Scientist: How does a minibinder grip a surface where greasy leucines and a phenylalanine lie among charged side chains and exposed backbone? That is the problem at this largely helical site on ribonuclease VapC from the Microgenomates group.

The target: MKQVLIDTNAYSYLLRGDAVVEREIAAATEVLVSVITLGELYLGFNEGKQLKGNLEDLGNFLKKPSVKVVDIDAGVAVTYGQVKYALRKKGTPISENDVWIAAQAIEVKAELITYDRHFLVVPRLKLWKELKN

The starting 92-residue binder: SAKKKAEKLVRKAAKAVKKNPDRKFSIASNIVDEHKEEMEKNFSKKELLKAFESILESVEKGEKLGFLSDDGGGVSNKDLAVVIRFIIVFIR

Modelled complex:
């Protein structure tokens, strides 16, 4: 029924106990995690001082049946090119990882859960209502 | 009753959070995993969620939980709310 995609920002807020992110995840039929987000999380865990605990937390989250990891495929790459071109023409670039995450959310028709306002400039992207406020 | 089971698990969670306040997410996951079969045999998911949500509502209103007075002392209502929300995440 409702698919959401979370980025590194949303995952971090969830782990900090953010009630709004929690409610969105609990209400979703499926919670999607990009392999791009996983890479960012693993990088952050290696830079931090609680690697073992952070790996345990992520493992517990990923084994939840409603949580699915989604890969990048050629269809997402087509959308990536379209999104990046639009952002270039607009003069509003965002990070490469964020372009990939946005393209993936568009392709799977998921609503992106994040507090990162950089995503507001991305065309075709469904954003949860908390970001537009 | 589902309410009594939820109270027992919240007490267990509070004790664990007191010892390891930075591990709330895994504490909740481990408690749900440890008790999952028993809970599913005795209660519907809806009953369990309603019970935990009721306790969460009391915590969010700042009410003292009588079942925690001896076991959960020193755990803030903020921390209790967070770990109860995590339990709800793992039950759903």
């Amino acid at each position: 029924m409702k698919q959401v995609l979370i980025d590194t920002n949303a995952y971090s807020y969830l782990l900090r106990g953010d009630a709004v992110v929690e409610r969105e995840i609990a209400a979703a039929t499926e919670v999607l995690v990009s392999v791009i987000t996983l890479g960012e999380l693993y990088l952050g865990f290696n830079e931090g001082k609680q690697l073992k605990g952070n790996l345990e937390d992520l493992g517990n989250f990923l084994k939840k049946p409603s949580v699915k990891v989604v890969d990048i495929d050629a269809g997402v790459a087509v959308t990536y090119g379209q999104v990046k071109y639009a952002l270039r023409k607009k003069g509003t670039p965002i990070s490469e990882n964020d372009v990939w995450i946005a393209a993936q959310a568009i392709e799977v028709k998921a609503e992106l859960i994040t507090y990162d306002r950089h995503f507001l400039v991305v065309p075709r992207l469904k954003l949860w209502k908390e970001l537009k406020n | 009753s589902a309410k009594k089971k939820a109270e027992k698990l919240v007490r267990k969670a509070a004790k664990a959070v007191k010892k390891n306040p930075d591990r709330k997410f895994s504490i909740a996951s481990n408690i749900v995993d440890e008790h999952k079969e028993e809970m599913e045999k005795n209660f519907s998911k809806k009953e369990l969620l309603k019970a935990f949500e009721s306790i969460l509502e009391s915590v969010e209103k700042g009410e003292k939980l009588g079942f925690l007075s001896d076991d959960g002392g020193g755990v803030s209502n903020k921390d209790l709310a967070v770990v109860i929300r995590f339990i709800i995440v793992f039950i759903r």

Colleague: It has to cover the hydrocarbon while giving the polar groups partners, here mainly from its second and fifth helices. All structures and binding outcomes are computed, not measured.

Scientist: Take F25->Y + S58->Q. Binder F25, in helix 2, lies against target L14, L15, D57 and F61; S58, in helix 3, has no lasting contact. What happens to predicted affinity?

Colleague: It drops. Y25 trades target L14 for N60, Q58 stays unengaged, and binder R23 loses its salt bridge to target E56 despite gaining hydrogen bonds elsewhere. A hydroxyl may suit this greasy patch poorly, but neither replacement is isolated.

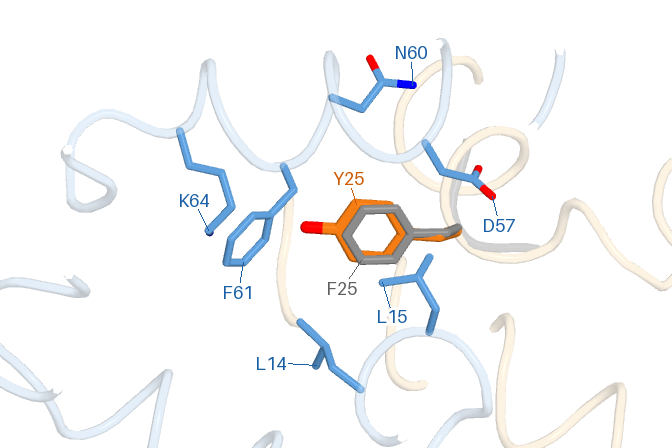
F25->Y near target L14, L15, D57 and F61, with the old side chain gray, the new orange and target residues blue. Dashes in these pictures mark polar contacts in a single prediction; a bond that most other predictions lack is treated as absent in the text.

Scientist: Binder V89, in helix 5, touches target E22 and K64, and its backbone hydrogen bonds to K64. True or false: V89->L favors predicted binding.

Colleague: False; it disfavors it. The binder docks differently, with L89 touching and backbone-bonded to target S66. Perhaps the longer side chain fits the original arrangement poorly in this sequence.

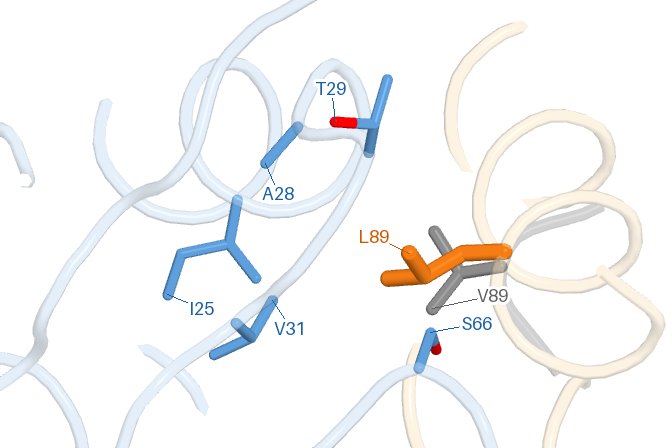
V89->L near target I25, V31 and S66, with the old binder overlaid on the new pose.

Scientist: Also in helix 5, binder R85 hydrogen bonds to target G17's backbone and rests against A19 and E22, while F90 covers target N60. With R85->L + F90->N, would the modelled grip be firmer?

Colleague: No, far weaker, and no reliable complex emerges. Losing either the hydrogen-bond donor or the aromatic ring could be responsible.

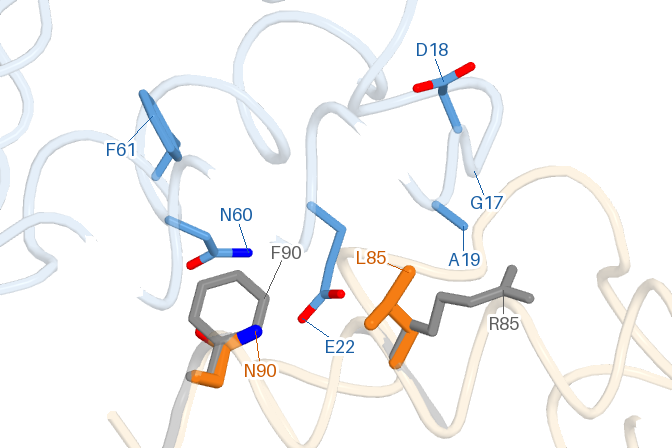
R85->L + F90->N on the earlier pose, near target G17, E22 and N60.

Scientist: Binder A14, in helix 1, has no stable target contact. Would one expect A14->K to bind less well?

Colleague: No, comparable binding is expected. The lysine finds no partner either, probably because it lies away from the interface. The start remains the working design.

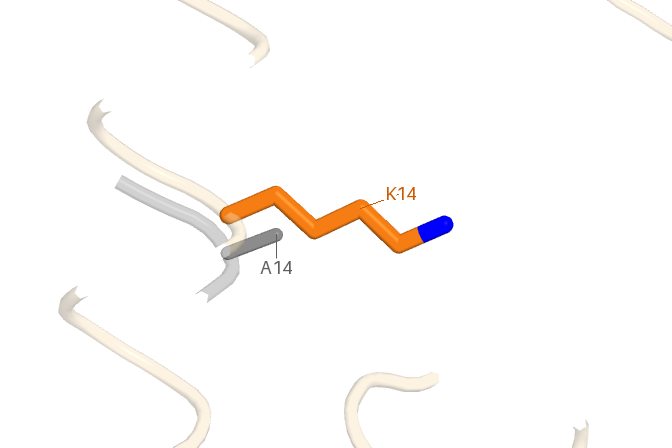
A14->K, with no target residue near enough to draw.

Scientist: Binder R92, in the terminal loop, leans on target A26. Does R92->V raise, lower or preserve predicted binding?

Colleague: It raises it, and this becomes the working design. V92 keeps the same contact. Alanine's methyl group offers a charge nothing, so a compact nonpolar neighbor plausibly suits it better.

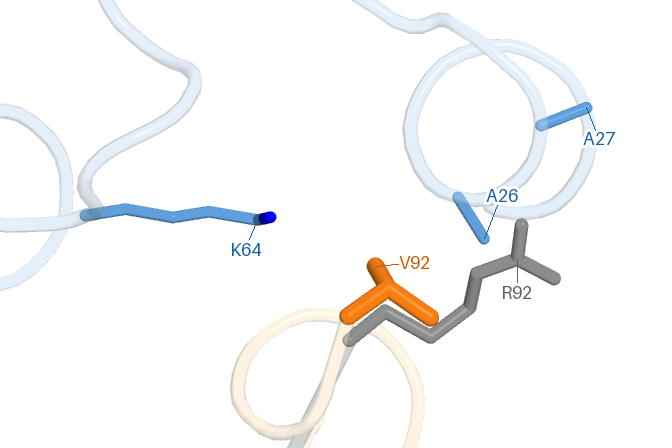
R92->V near target A26, A27 and K64.

Scientist: With binder V92 against target A26, what does V92->W do to computed affinity?

Colleague: It lowers it, so valine stays. W92 only grazes target A26, K64 and S66, and binder F86 loses target L14. The indole seems too bulky to settle here.

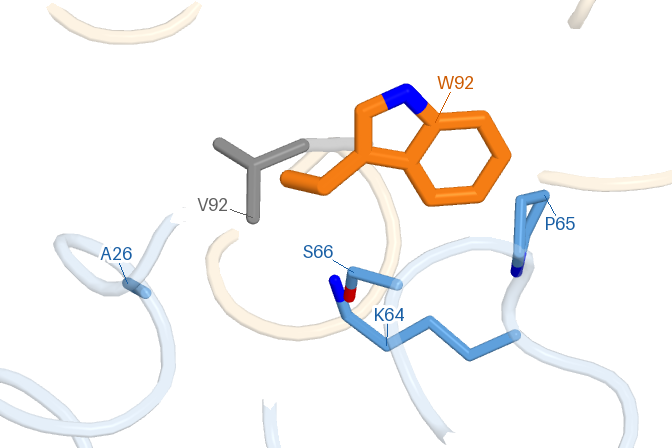
V92->W near target A26, K64 and S66.

Scientist: Binder R23, in a loop, forms salt bridges with target E56 and D57 and hydrogen bonds to G53's backbone; R85 bonds to target G17. True or false: R23->L + R85->K favors modelled binding.

Colleague: False; it strongly disfavors it, leaving no credible placement. Leucine cannot pair with carboxylates, and lysine lacks arginine's broad hydrogen-bonding head. Either could matter.

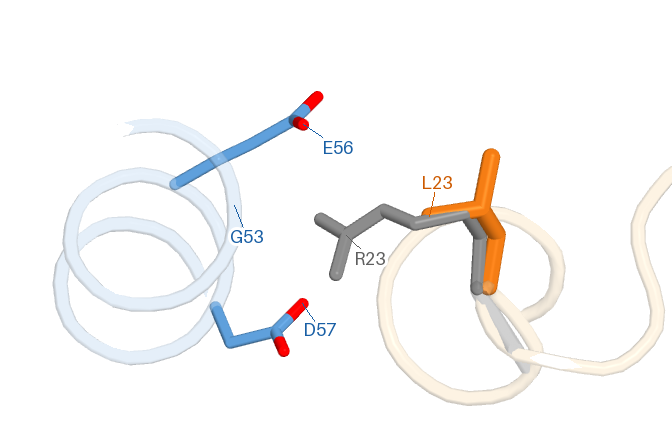
R23->L on the earlier pose, near target G53, E56 and D57.

Scientist: Binder F86 lies over target L14, L15 and G17, next to R85 and its bond to G17. Would R85->Q + F86->W hold more firmly in the prediction?

Colleague: No, much less firmly, with the docking uncertain. Glutamine is shorter and uncharged, and tryptophan may crowd the leucines, but their effects cannot be separated.

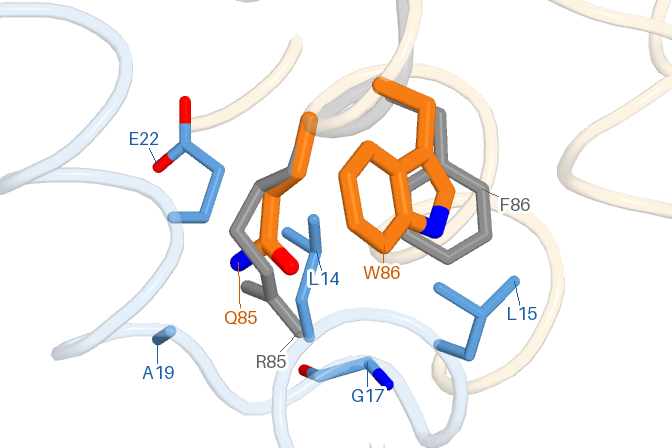
R85->Q + F86->W on the earlier pose, near target L14, L15, G17 and E22.

Scientist: Binder L68, in helix 4, makes no persistent target contact. Would one anticipate weaker binding from L68->F?

Colleague: No, about the same is predicted. The ring also stays off the target, so it presumably adds nothing to the interface. It is not carried forward.

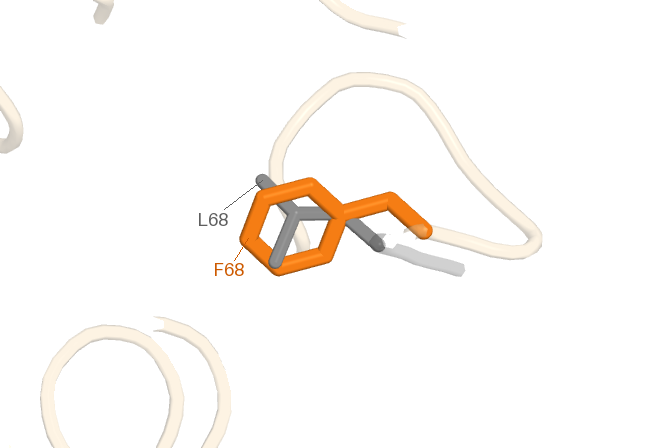
L68->F, with no target residue within drawing range.

Scientist: Binder I88, in helix 5, brushes target E22 and A26, while R85 reaches target G17, A19 and E22. Does R85->K + I88->L raise, lower or preserve computed binding?

Colleague: It lowers it sharply, and no trustworthy complex forms. Since I88 contributes little contact, I suspect that lysine's charge cannot substitute for arginine's shape, though the pairing leaves this unproven.

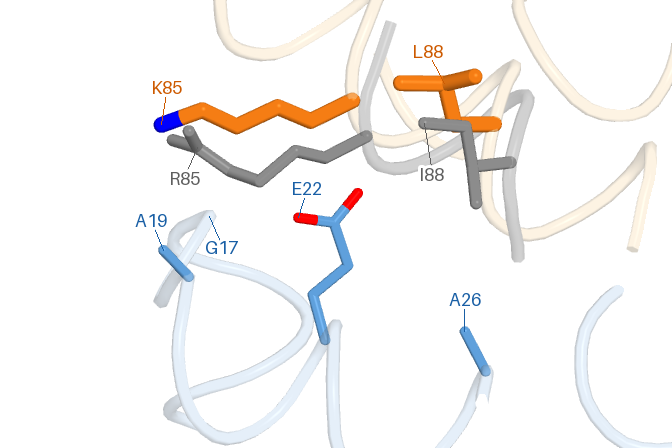
R85->K + I88->L near target G17, A19, E22 and A26.

Scientist: In helix 5, binder V82 touches target G17, and V89 touches target E22 and K64. What does V82->L + V89->L do to predicted affinity?

Colleague: It raises it, and both join V92 in the working design. L82 still meets target G17, while L89 trades E22 for A26 and keeps its backbone bond to K64. Binder R85 gains a salt bridge to target E22, and S29 a hydrogen bond to target N60, although F86 loses target L14 and G17.

The leucines may seat the helix better. V89->L alone was unfavorable earlier, so its effect probably depends on L82, V92 or both.

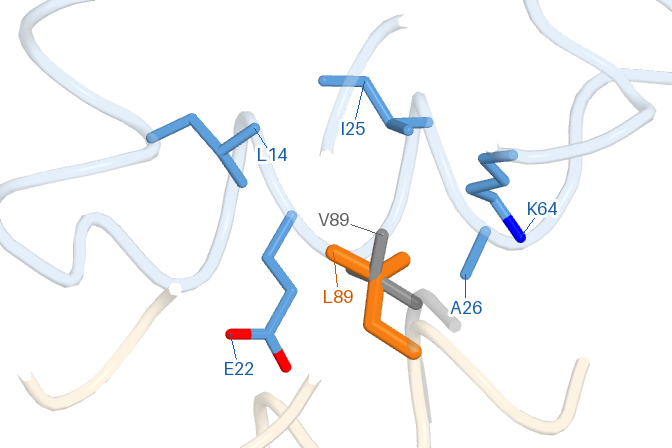
V89->L near target E22, I25, A26 and K64.

Scientist: Binder R85 now pairs with target E22 as well as G17's backbone. True or false: R85->L alone favors predicted binding.

Colleague: False; it heavily disfavors it, and the binder has no dependable position. This isolates the arginine. Leucine supplies neither hydrogen bond nor salt bridge, which likely explains the loss.

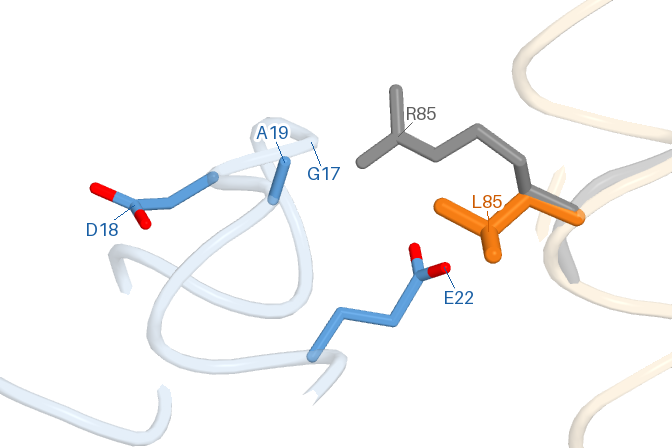
R85->L on the earlier pose, near target G17, A19 and E22.

Scientist: Binder N30, in helix 2, skims target E56 and N60, and F90 covers N60. Would N30->R + F90->E give a firmer modelled hold?

Colleague: No, a far weaker one, without a convincing complex. Glutamate may be costly where a ring sat against the target, but the arginine could share the blame.

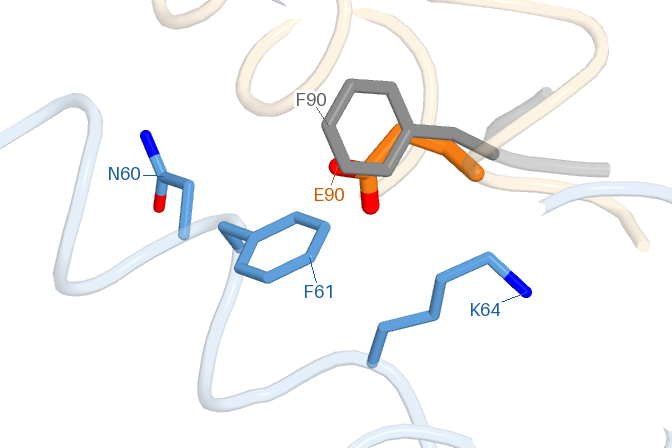
F90->E near target N60, F61 and K64.

Scientist: Given binder R85's bonds to target G17 and E22, would one expect R85->T to bind less well?

Colleague: Yes, much weaker binding is expected, with no well-defined docking. Threonine is polar, but probably too short to reach those partners, and it is uncharged.

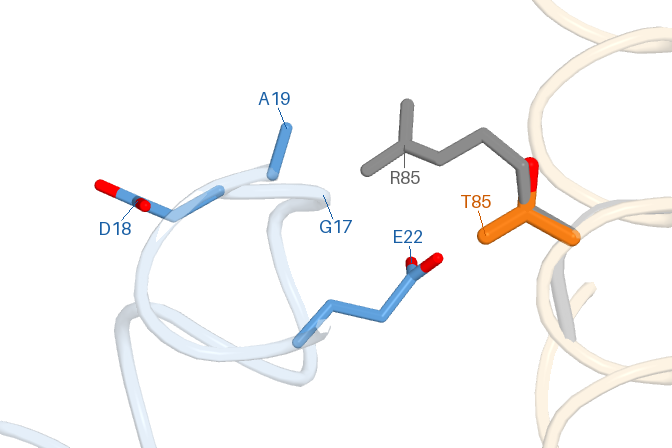
R85->T on the earlier pose, near target G17, A19 and E22.

Scientist: Binder F90 rests on target N60. Does F90->S raise, lower or preserve predicted binding?

Colleague: It lowers it greatly. S90 has no lasting contact. Binder F25 picks up target N60 but loses L14, R23 loses its bridge to target E56, and R85 leaves target A19. The ring's bulk may brace the wider interface, which would also fit the asparagine and glutamate designs.

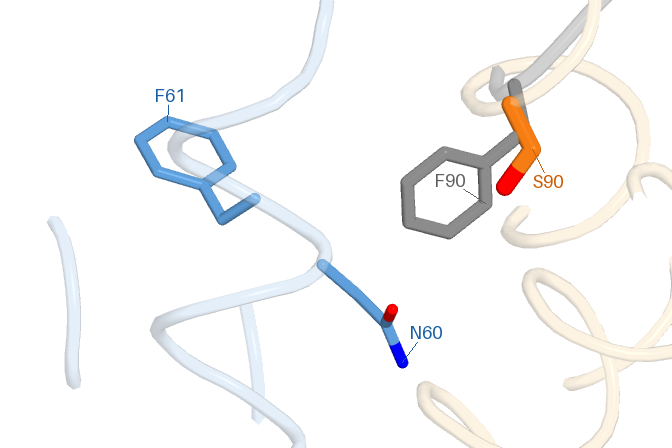
F90->S near target N60 and F61.

Scientist: Binder F25 lies against target L14, L15, D57 and F61, and N30 skims target E56 and N60. What does F25->M + N30->F do to computed affinity?

Colleague: It falls steeply, and the placement becomes unreliable. Flexible methionine may fill the patch less well, or the new ring may crowd its polar neighbors; the pair cannot tell us which.

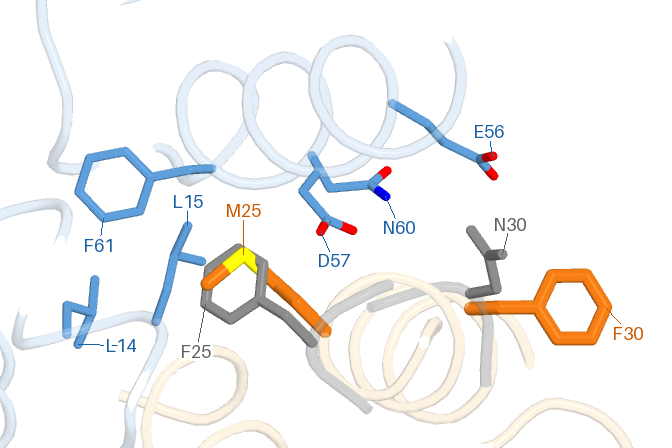
F25->M + N30->F on the earlier pose, near target L14, L15, E56, N60 and F61.

Scientist: Which design is best overall?

Colleague: The one carrying R92->V + V82->L + V89->L. It is predicted to bind far better than the start, with a confidently modelled interface.

Its sequence: SAKKKAEKLVRKAAKAVKKNPDRKFSIASNIVDEHKEEMEKNFSKKELLKAFESILESVEKGEKLGFLSDDGGGVSNKDLALVIRFIILFIV

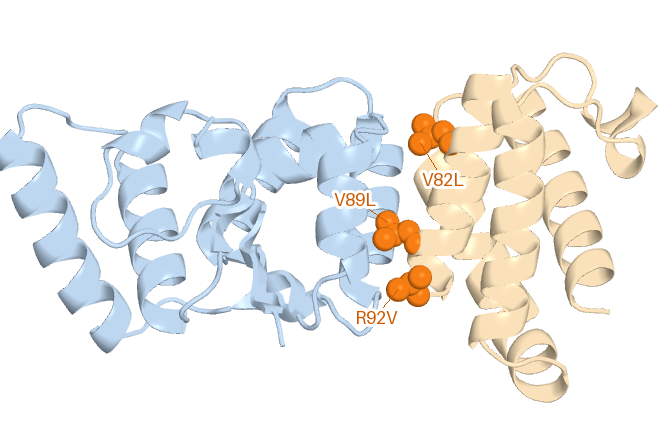
The final complex, target pale blue and binder pale orange, with side chains changed from the start as orange spheres.

Scientist: So what does this target want from a binder?

Colleague: The predictions most clearly favor arginine at binder position 85, addressing target G17 and E22, and phenylalanine at 90, over target N60. They also favor compact valine at 92 beside target A26, with leucines at 82 and 89 introduced together.

Binder F25 and F86 cover the target's leucine patch, and R23 pairs with its acidic E56 and D57, though each was replaced only alongside another residue. Binder S26 and S29 hydrogen bond to target N60, and D33 pairs with target K63; these remain untested.

The predictions argue against short, uncharged side chains at binder position 85, small polar ones at 90 and tryptophan at 92, and show little to gain from the remote positions 14 and 68.